The starting design is a 66-residue minibinder that sits against the Tol-pal system-associated acyl-CoA thioesterase from Gammaproteobacteria.

Target sequence: MYGVTVSTFALNFRIYYEDTDAGGIVYYVNYLKFMERARTEFLRQYGYEQAKLHEQNVMFVVHSATVEYKKPAKLDDRIDVSVSLSEVKRTYLVFHQLVTLSETGERLCEAKVKVACVTFDSLRPQAIPRDLICKIA

Starting binder: MREEFEFESFEELEEFLKRAAEEGYVLSLTAVLTPDGRVYVKPDDDSPSAEEVLKIVERFAKKLKQ

Modelled complex:
């Protein structure tokens, strides 16, 4: 029996001084920033760029998230930030994201991020474009 | 029974995590970010005990008020 297969996507980041505290340790909050960038590029690979979506009165916003912080990355580390879907609904997506140290594969952070599709002008819930649903499902 | 800690904002959680790292703690915890801006935190089973986390949170709170 095969498990459920979902699209897998990842970005690689170098940890720079601006990402860390005075001791060279990544602030855990910055994992959310890296994960957001990875989700943005995940959608871009299907042709969904944020600025173009806004012109169509479509915006994706974080509704809520559950984040498991395991270990901090350090200055000059490279990390891989994955993106996959755990839920696809009419007005929202739930992403599963994993942050790993590129050199060792060690898990640094794991998250489930609920992202709602809203109108850009009024931030009211709306259906995810069907073209997108067909491409990611 | 493990305790759950509430922060009024993500900025407060950030300061807590920064303080813990500066004191040498490597914390393993789960944070739930809610739509109203509040953050709820629960230490994972394989991290320092809830009592130890409480001591760190208390020092963080006192330092911010000083």
């Amino acid at each position: 029996m095969y498990g459920v297969t979902v699209s897998t996507f990842a970005l690689n980041f170098r940890i720079y001084y601006e990402d860390t505290d005075a001791g060279g340790i990544v602030y855990y909050v910055n994992y959310l920033k890296f994960m957001e960038r990875a989700r943005t590029e995940f959608l871009r690979q299907y042709g969904y760029e944020q600025a173009k979506l806004h012109e169509q009165n479509v915006m994706f916003v974080v509704h809520s998230a559950t984040v498991e912080y395991k270990k901090p990355a350090k200055l000059d580390d490279r990390i891989d930030v994955s993106v996959s879907l755990s839920e696809v609904k009419r007005t929202y997506l739930v992403f599963h994201q994993l942050v790993t140290l590129s050199e060792t594969g060690e898990r640094l952070c794991e998250a489930k991020v609920k992202v709602a599709c809203v109108t850009f002008d009024s931030l009211r819930p709306q259906a995810i474009p069907r073209d997108l649903i067909c491409k990611i499902a | 029974m493990r305790e759950e800690f509430e922060f009024e904002s993500f900025e407060e959680l950030e300061e807590f995590l920064k303080r813990a790292a500066e004191e040498g703690y490597v914390l393993s915890l789960t944070a739930v970010l809610t739509p109203d801006g509040r953050v709820y935190v629960k230490p994972d089973d394989d991290s320092p005990s809830a009592e130890e986390v409480l001591k760190i949170v208390e020092r963080f709170a006192k330092k911010l008020k000083q």

All structures and binding outcomes here are computed predictions, not measurements.

The binder's second strand pairs with a target strand, its L29, A31 and L33 making backbone hydrogen bonds to target Y69, V67 and A65, respectively. Binder T30 rests on target E68, and binder P35 on target H63. The binder's first helix lays F10, E14, L17 and K18 across target Y27, Y28, V29 and L32, while loops add contacts around the edges.

Substitutions always refer to the binder. Each trial is compared with the parent, the best design so far, and only a predicted improvement replaces it.

Trial 1 makes E14H, where the helix glutamate touches target V29. The variant's predicted grip on the target loosens. No reliable bound arrangement emerges, so contacts cannot explain the loss.

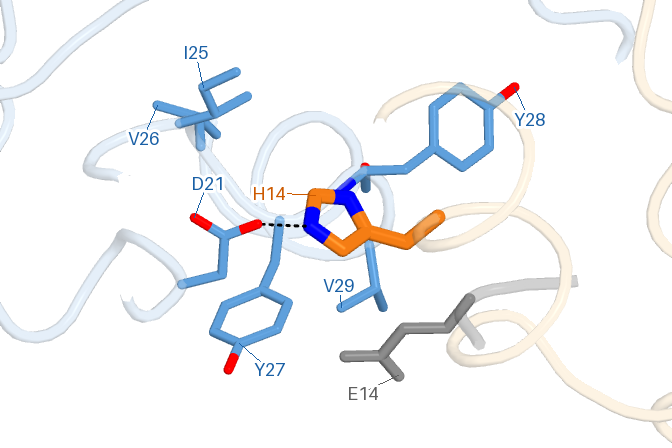
E14H beside target D21 and I25 through V29, with the old side chain gray, the new one orange and target residues blue. These views use one predicted model apiece and draw its polar contacts as dashes; the description keeps to bonds found in a majority of the models.

Trial 2 makes T34R, at a strand position that only grazes target H63. The prediction flags essentially no change in affinity. Arginine also just brushes that histidine, probably too peripheral to matter.

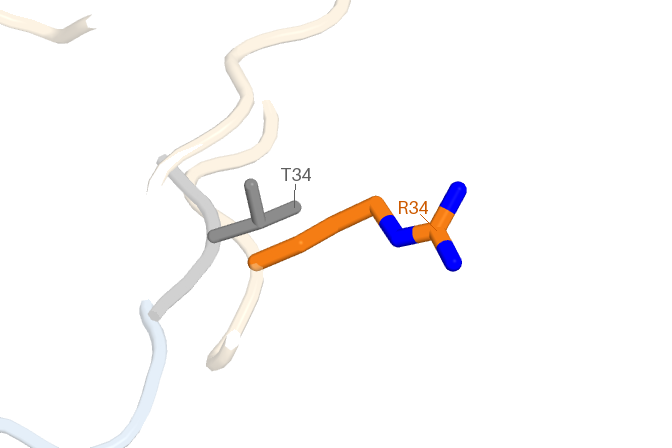
T34R, with no target residue near enough to draw.

Trial 3, E14D, shortens the acid lying against target V29. With it introduced, predicted affinity holds steady. Aspartate keeps the contact, suggesting that glutamate's extra methylene is dispensable.

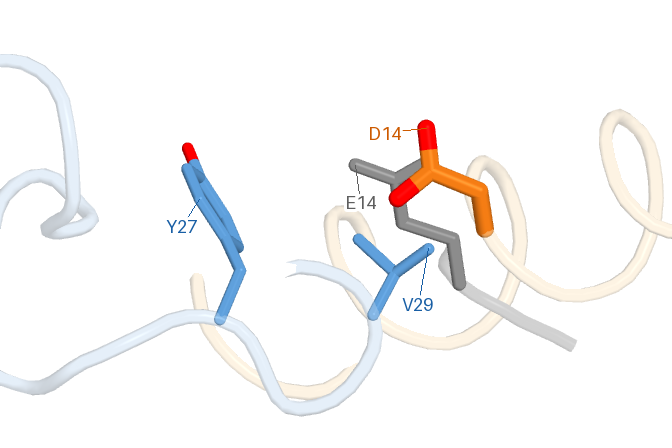
E14D with target Y27 and V29.

Trial 4 is S28G/L29E. Binder S28, in a loop, skims target Y69 and K70, while binder L29 both pairs with and leans on that tyrosine. The modelled grip loosens sharply, and the binder cannot be placed with confidence. A more flexible loop and a charge in a hydrophobic contact could each contribute.

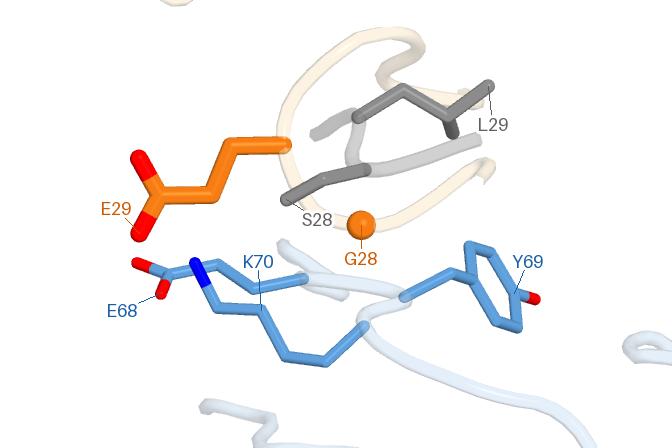
S28G/L29E laid onto the parent's pose, with target E68, Y69 and K70.

Trial 5, F10Y, adds a hydroxyl to the helix ring touching target V29 and L32. The prediction flags an affinity gain, and this variant becomes the parent. Tyrosine retains only the contact with target L32, so the contacts do not explain the benefit.

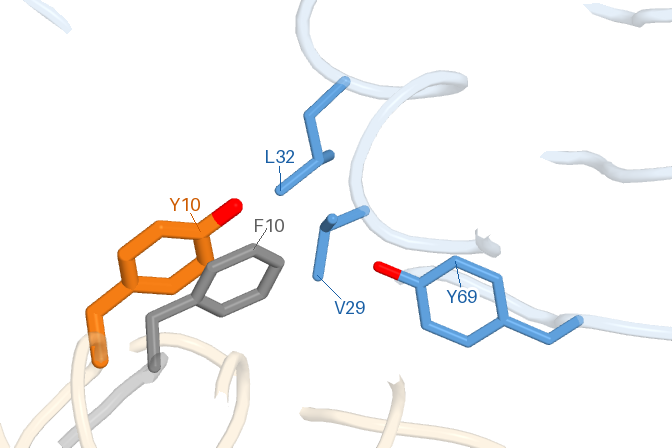
F10Y with target V29, L32 and Y69.

Trial 6, T30W, replaces the strand threonine resting on target E68. Computed affinity falls steeply. Tryptophan spreads over target T66, V67 and E68, and binder D44 now lies near target E68. The bulky ring may force an arrangement in which these acids repel, outweighing the added contact.

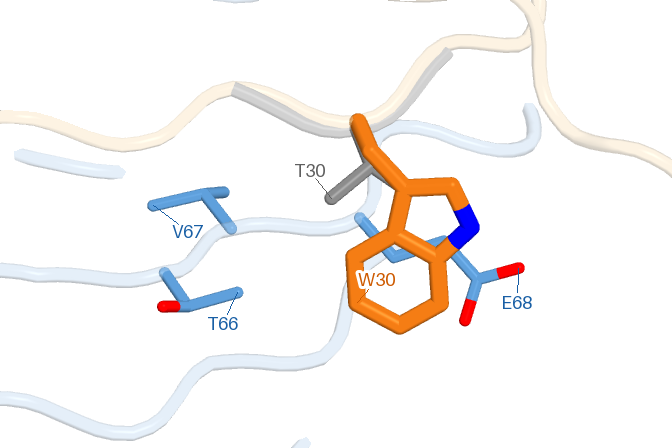
T30W with target T66, V67 and E68.

Trial 7, A21Q, lengthens a helix residue that touches target Y27. The predicted grip tightens, and A21Q joins F10Y in the parent. Glutamine hydrogen-bonds to target D21 and the backbone of target I25 and V26, while lying against target I25 and Y27. Its amide, both donor and acceptor, seems well matched to this loop's polar groups.

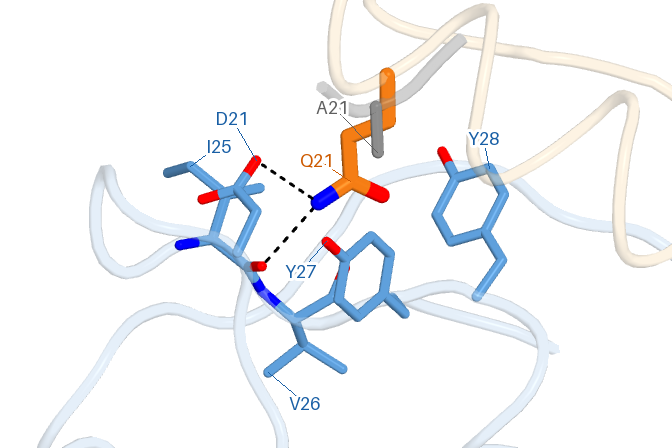
A21Q with target D21 and I25 through Y28.

Trial 8 is Y10V/A31L. Binder Y10 touches target L32, and binder A31 pairs with target V67. The prediction flags a large affinity loss. Valine makes no lasting contact, while leucine meets target L32 and pairs with target A65. The strand has slipped: binder L29 now pairs with target V67, and binder L27 with target Y69. Binder Q21 also loses part of its hold on the loop. Either substitution may contribute.

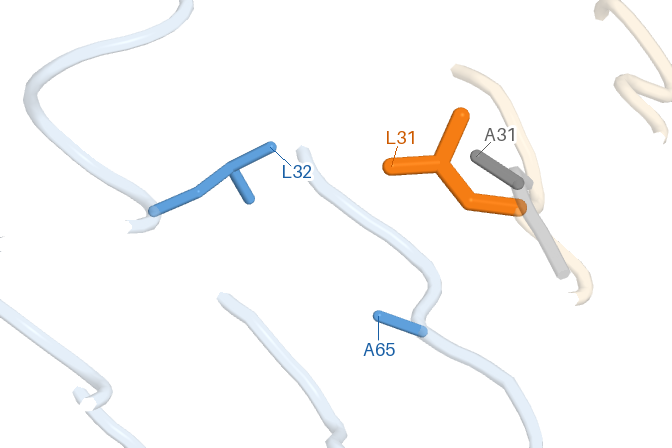
A31L with target L32 and A65, the parent laid onto the new pose.

Trial 9, A31M, changes only the alanine paired with target V67. With methionine introduced, predicted affinity falls. The binder shifts again, M31 pairing with target A65 and touching target L32, and binder Q21 loses its hydrogen bonds to target D21 and I25. A large side chain at position 31 apparently cannot fit the original strand alignment.

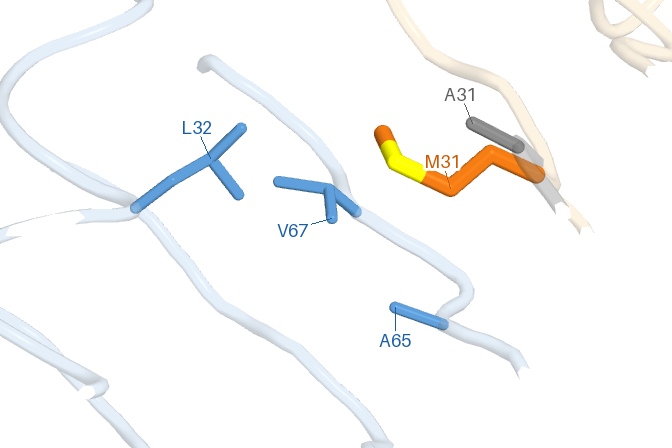
A31M with target L32, A65 and V67, the parent laid onto the new pose.

Trial 10, L29F, replaces the strand leucine lying on target Y69. The modelled grip loosens. Phenylalanine keeps that contact and the backbone pairing, and also reaches target Y28. The contacts give no clear cause, though the ring may crowd the two tyrosines.

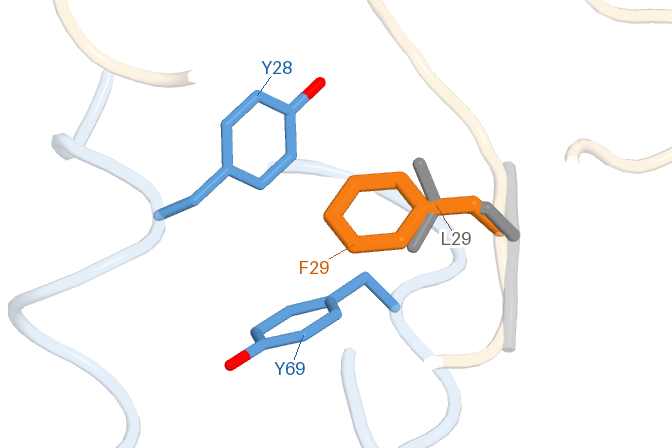
L29F with target Y28 and Y69.

Trial 11, D44E, extends the loop acid that forms a salt bridge with target K70. The prediction flags an affinity loss. Glutamate gives up the bridge and approaches target E68, so one extra methylene seems to trade attraction for repulsion.

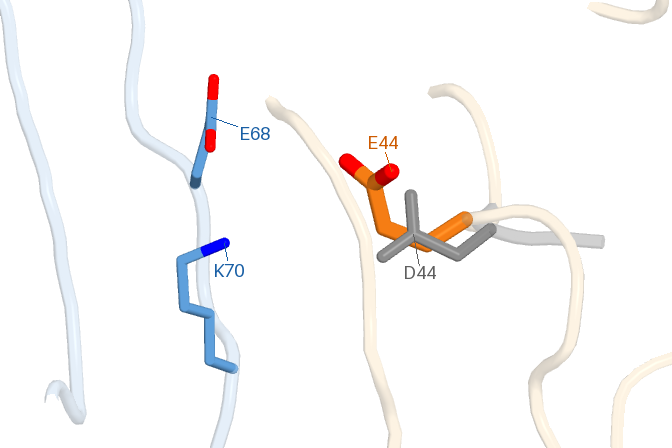
D44E with target E68 and K70.

Trial 12 is A31S/T34Q. The alanine pairs with target V67, and the threonine brushes target H63 and S64. With both replaced, computed affinity drops. Serine preserves the pairing, and glutamine grazes target H63. A hydroxyl may be poorly accommodated at the snug position 31, but the two effects are not separated.

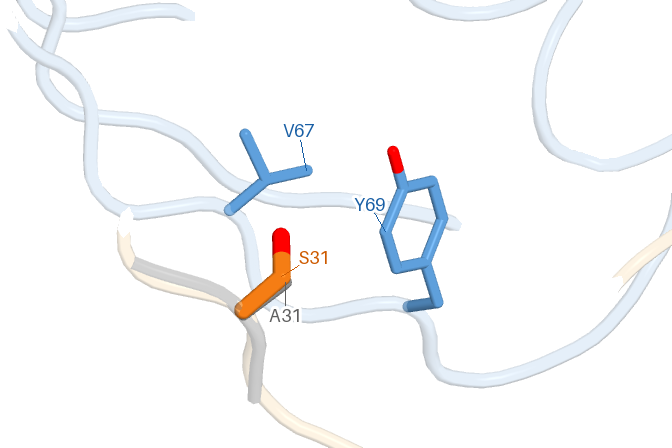
A31S with target V67 and Y69.

Trial 13, Y10F/T34E, changes the tyrosine on target L32 and that same peripheral threonine. The predicted grip loosens. Phenylalanine touches target V29 and L32 again, while glutamate scarcely reaches target H63. The result fits the preference for tyrosine in trial 5, although the new charge may also matter.

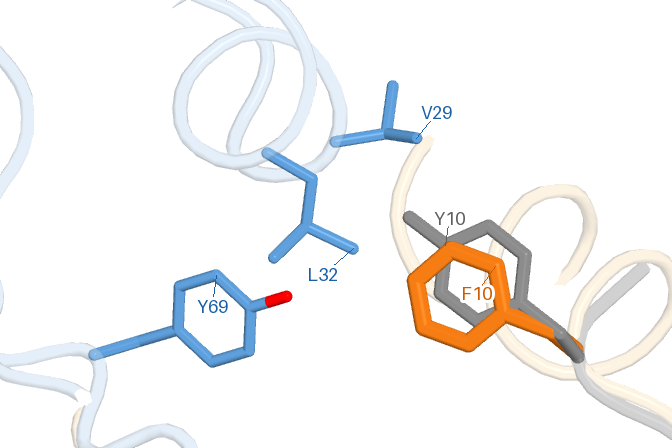
Y10F with target V29, L32 and Y69.

Trial 14 is K18R/L33Y. The helix lysine lies on target Y27, and the strand leucine pairs with target A65. The prediction flags an affinity gain, and both substitutions enter the parent. Arginine keeps lysine's contact. Tyrosine retains the pairing, nestles against target L32, A65 and V67, and hydrogen-bonds to target Y69, while binder Y10 loses touch with target L32. The new contacts suggest a role for binder Y33, but this trial cannot divide the credit.

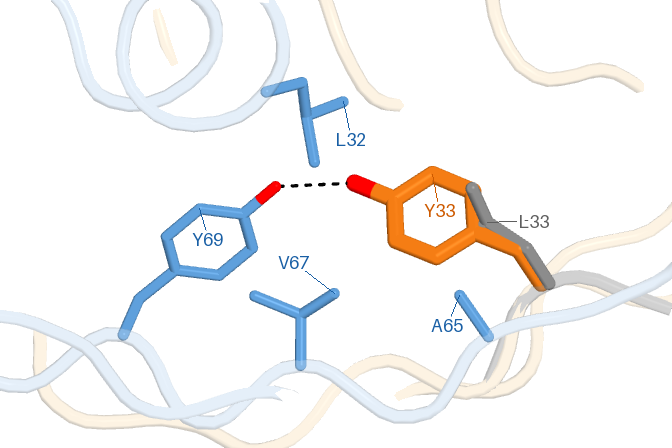
L33Y with target L32, A65, V67 and Y69.

Trial 15 is L27Q/V32K. The loop leucine makes a backbone hydrogen bond to target Y28, and the strand valine skims target A65 and T66. Predicted affinity holds steady, so the parent stays. Glutamine keeps the bond, as a main-chain interaction allows, and lysine settles on target T66. That added surface contact apparently brings little net benefit.

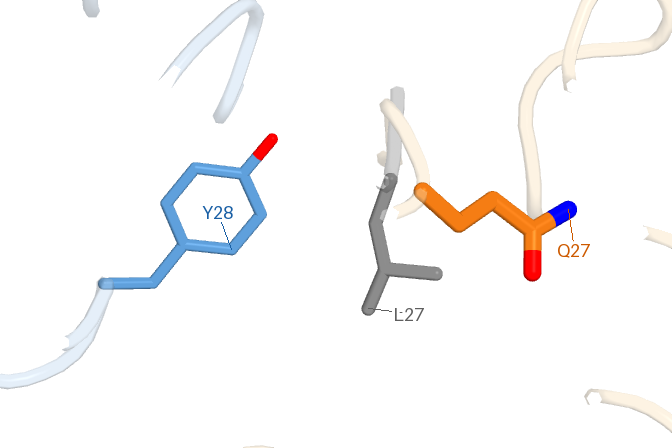
L27Q with target Y28.

Trial 16, Q21E/L27Q, repeats that loop substitution and changes the glutamine bonded to target D21, I25 and V26. The modelled grip loosens. Binder Q27 still bonds to target Y28, but glutamate loses the amide's network and sits near the negative target D21. Since L27Q was tolerated in trial 15, repulsion and the missing donor are the likelier causes.

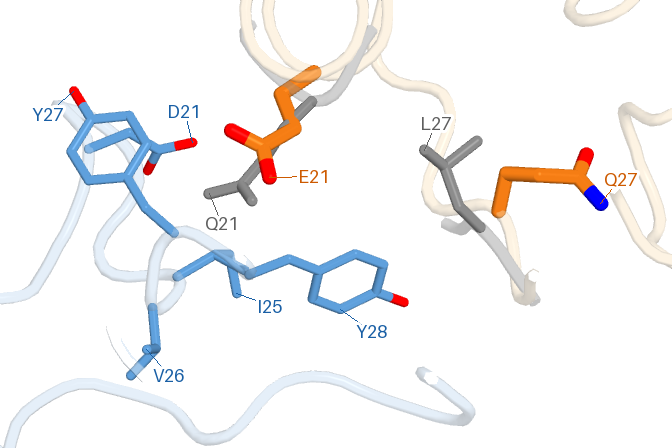
Q21E/L27Q with target D21 and I25 through Y28.

Trial 17, Q21N/V32H, shortens the same glutamine and replaces the valine near target A65 and T66. The prediction flags a large affinity loss. Asparagine keeps only the bond to target V26, while histidine hydrogen-bonds to target T66 and the backbone of target A65. The shorter amide probably cannot span the loop, though histidine may carry its own cost.

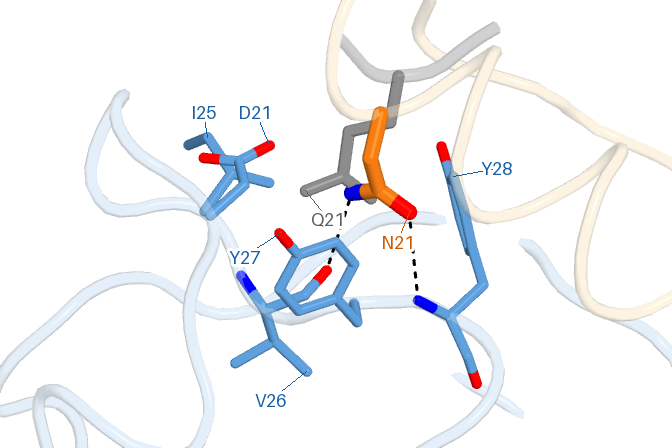
Q21N with target D21 and I25 through Y28.

Trial 18, V26P, alters a loop valine in faint contact with target P72. With proline introduced, computed affinity falls. The new residue has no persistent target contact, and its rigid backbone may distort the approach to the pairing strand.

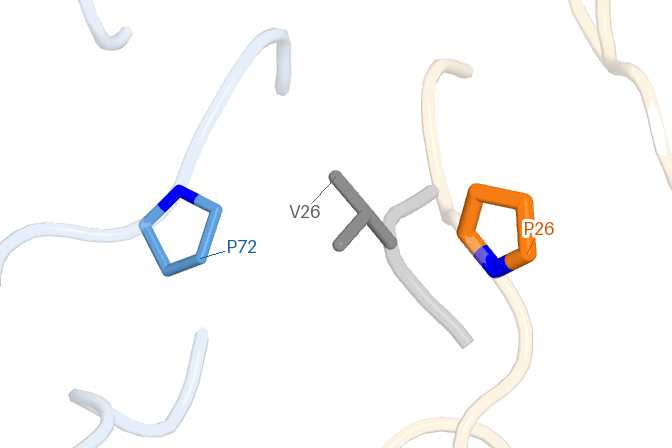
V26P with target P72.

Trial 19, Y33E, replaces the ring that lies on target L32, A65 and V67 and bonds to target Y69. The predicted grip loosens greatly. Glutamate keeps only the backbone pairing. Binder Y10 takes up contacts with target L32 and Y69, but these do not compensate. This largely hydrophobic patch appears to suit an aromatic ring far better than a charge.

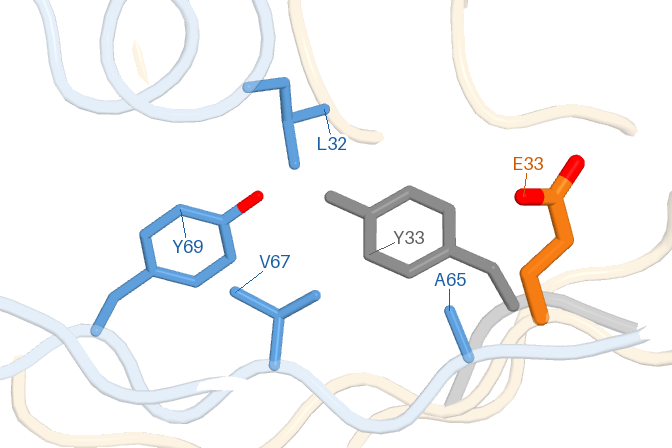
Y33E with target L32, A65, V67 and Y69.

The best design is the trial 14 variant, F10Y/K18R/A21Q/L33Y relative to the start. It is predicted to bind far better than the starting binder, with a confidently modelled interface.

Final binder: MREEFEFESYEELEEFLRRAQEEGYVLSLTAVYTPDGRVYVKPDDDSPSAEEVLKIVERFAKKLKQ

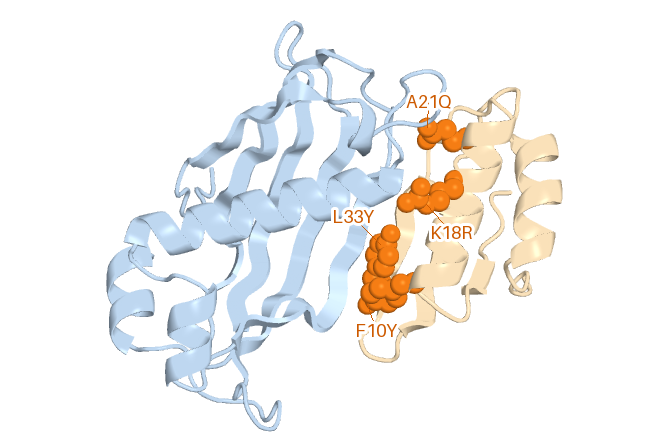
The final complex, with the target pale blue, the binder pale orange and side chains that differ from the start as orange spheres.

Against this target, the predictions favor a strand paired through binder positions 29, 31 and 33 to target Y69, V67 and A65. They prefer leucine to phenylalanine at 29, alanine at 31, and at 33 a tyrosine that combines hydrophobic contact with a hydrogen bond. Bulk is best avoided at 30 and at 31, where it accompanies a slipped strand.

On the binder's helix, the predictions favor glutamine at 21, apparently long enough to reach the target loop and able to donate hydrogen bonds to it. Tyrosine is preferred at 10, although it lacks a steady contact in the final complex. Binder L17 covers target Y28, binder R18 and E22 meet target Y27, and either acid serves at binder position 14.

Elsewhere, the predictions argue against proline at binder position 26 and against bringing acids close to target D21 or E68. Added contacts appear most useful when they preserve both the strand alignment and the hydrogen bonds of binder Q21.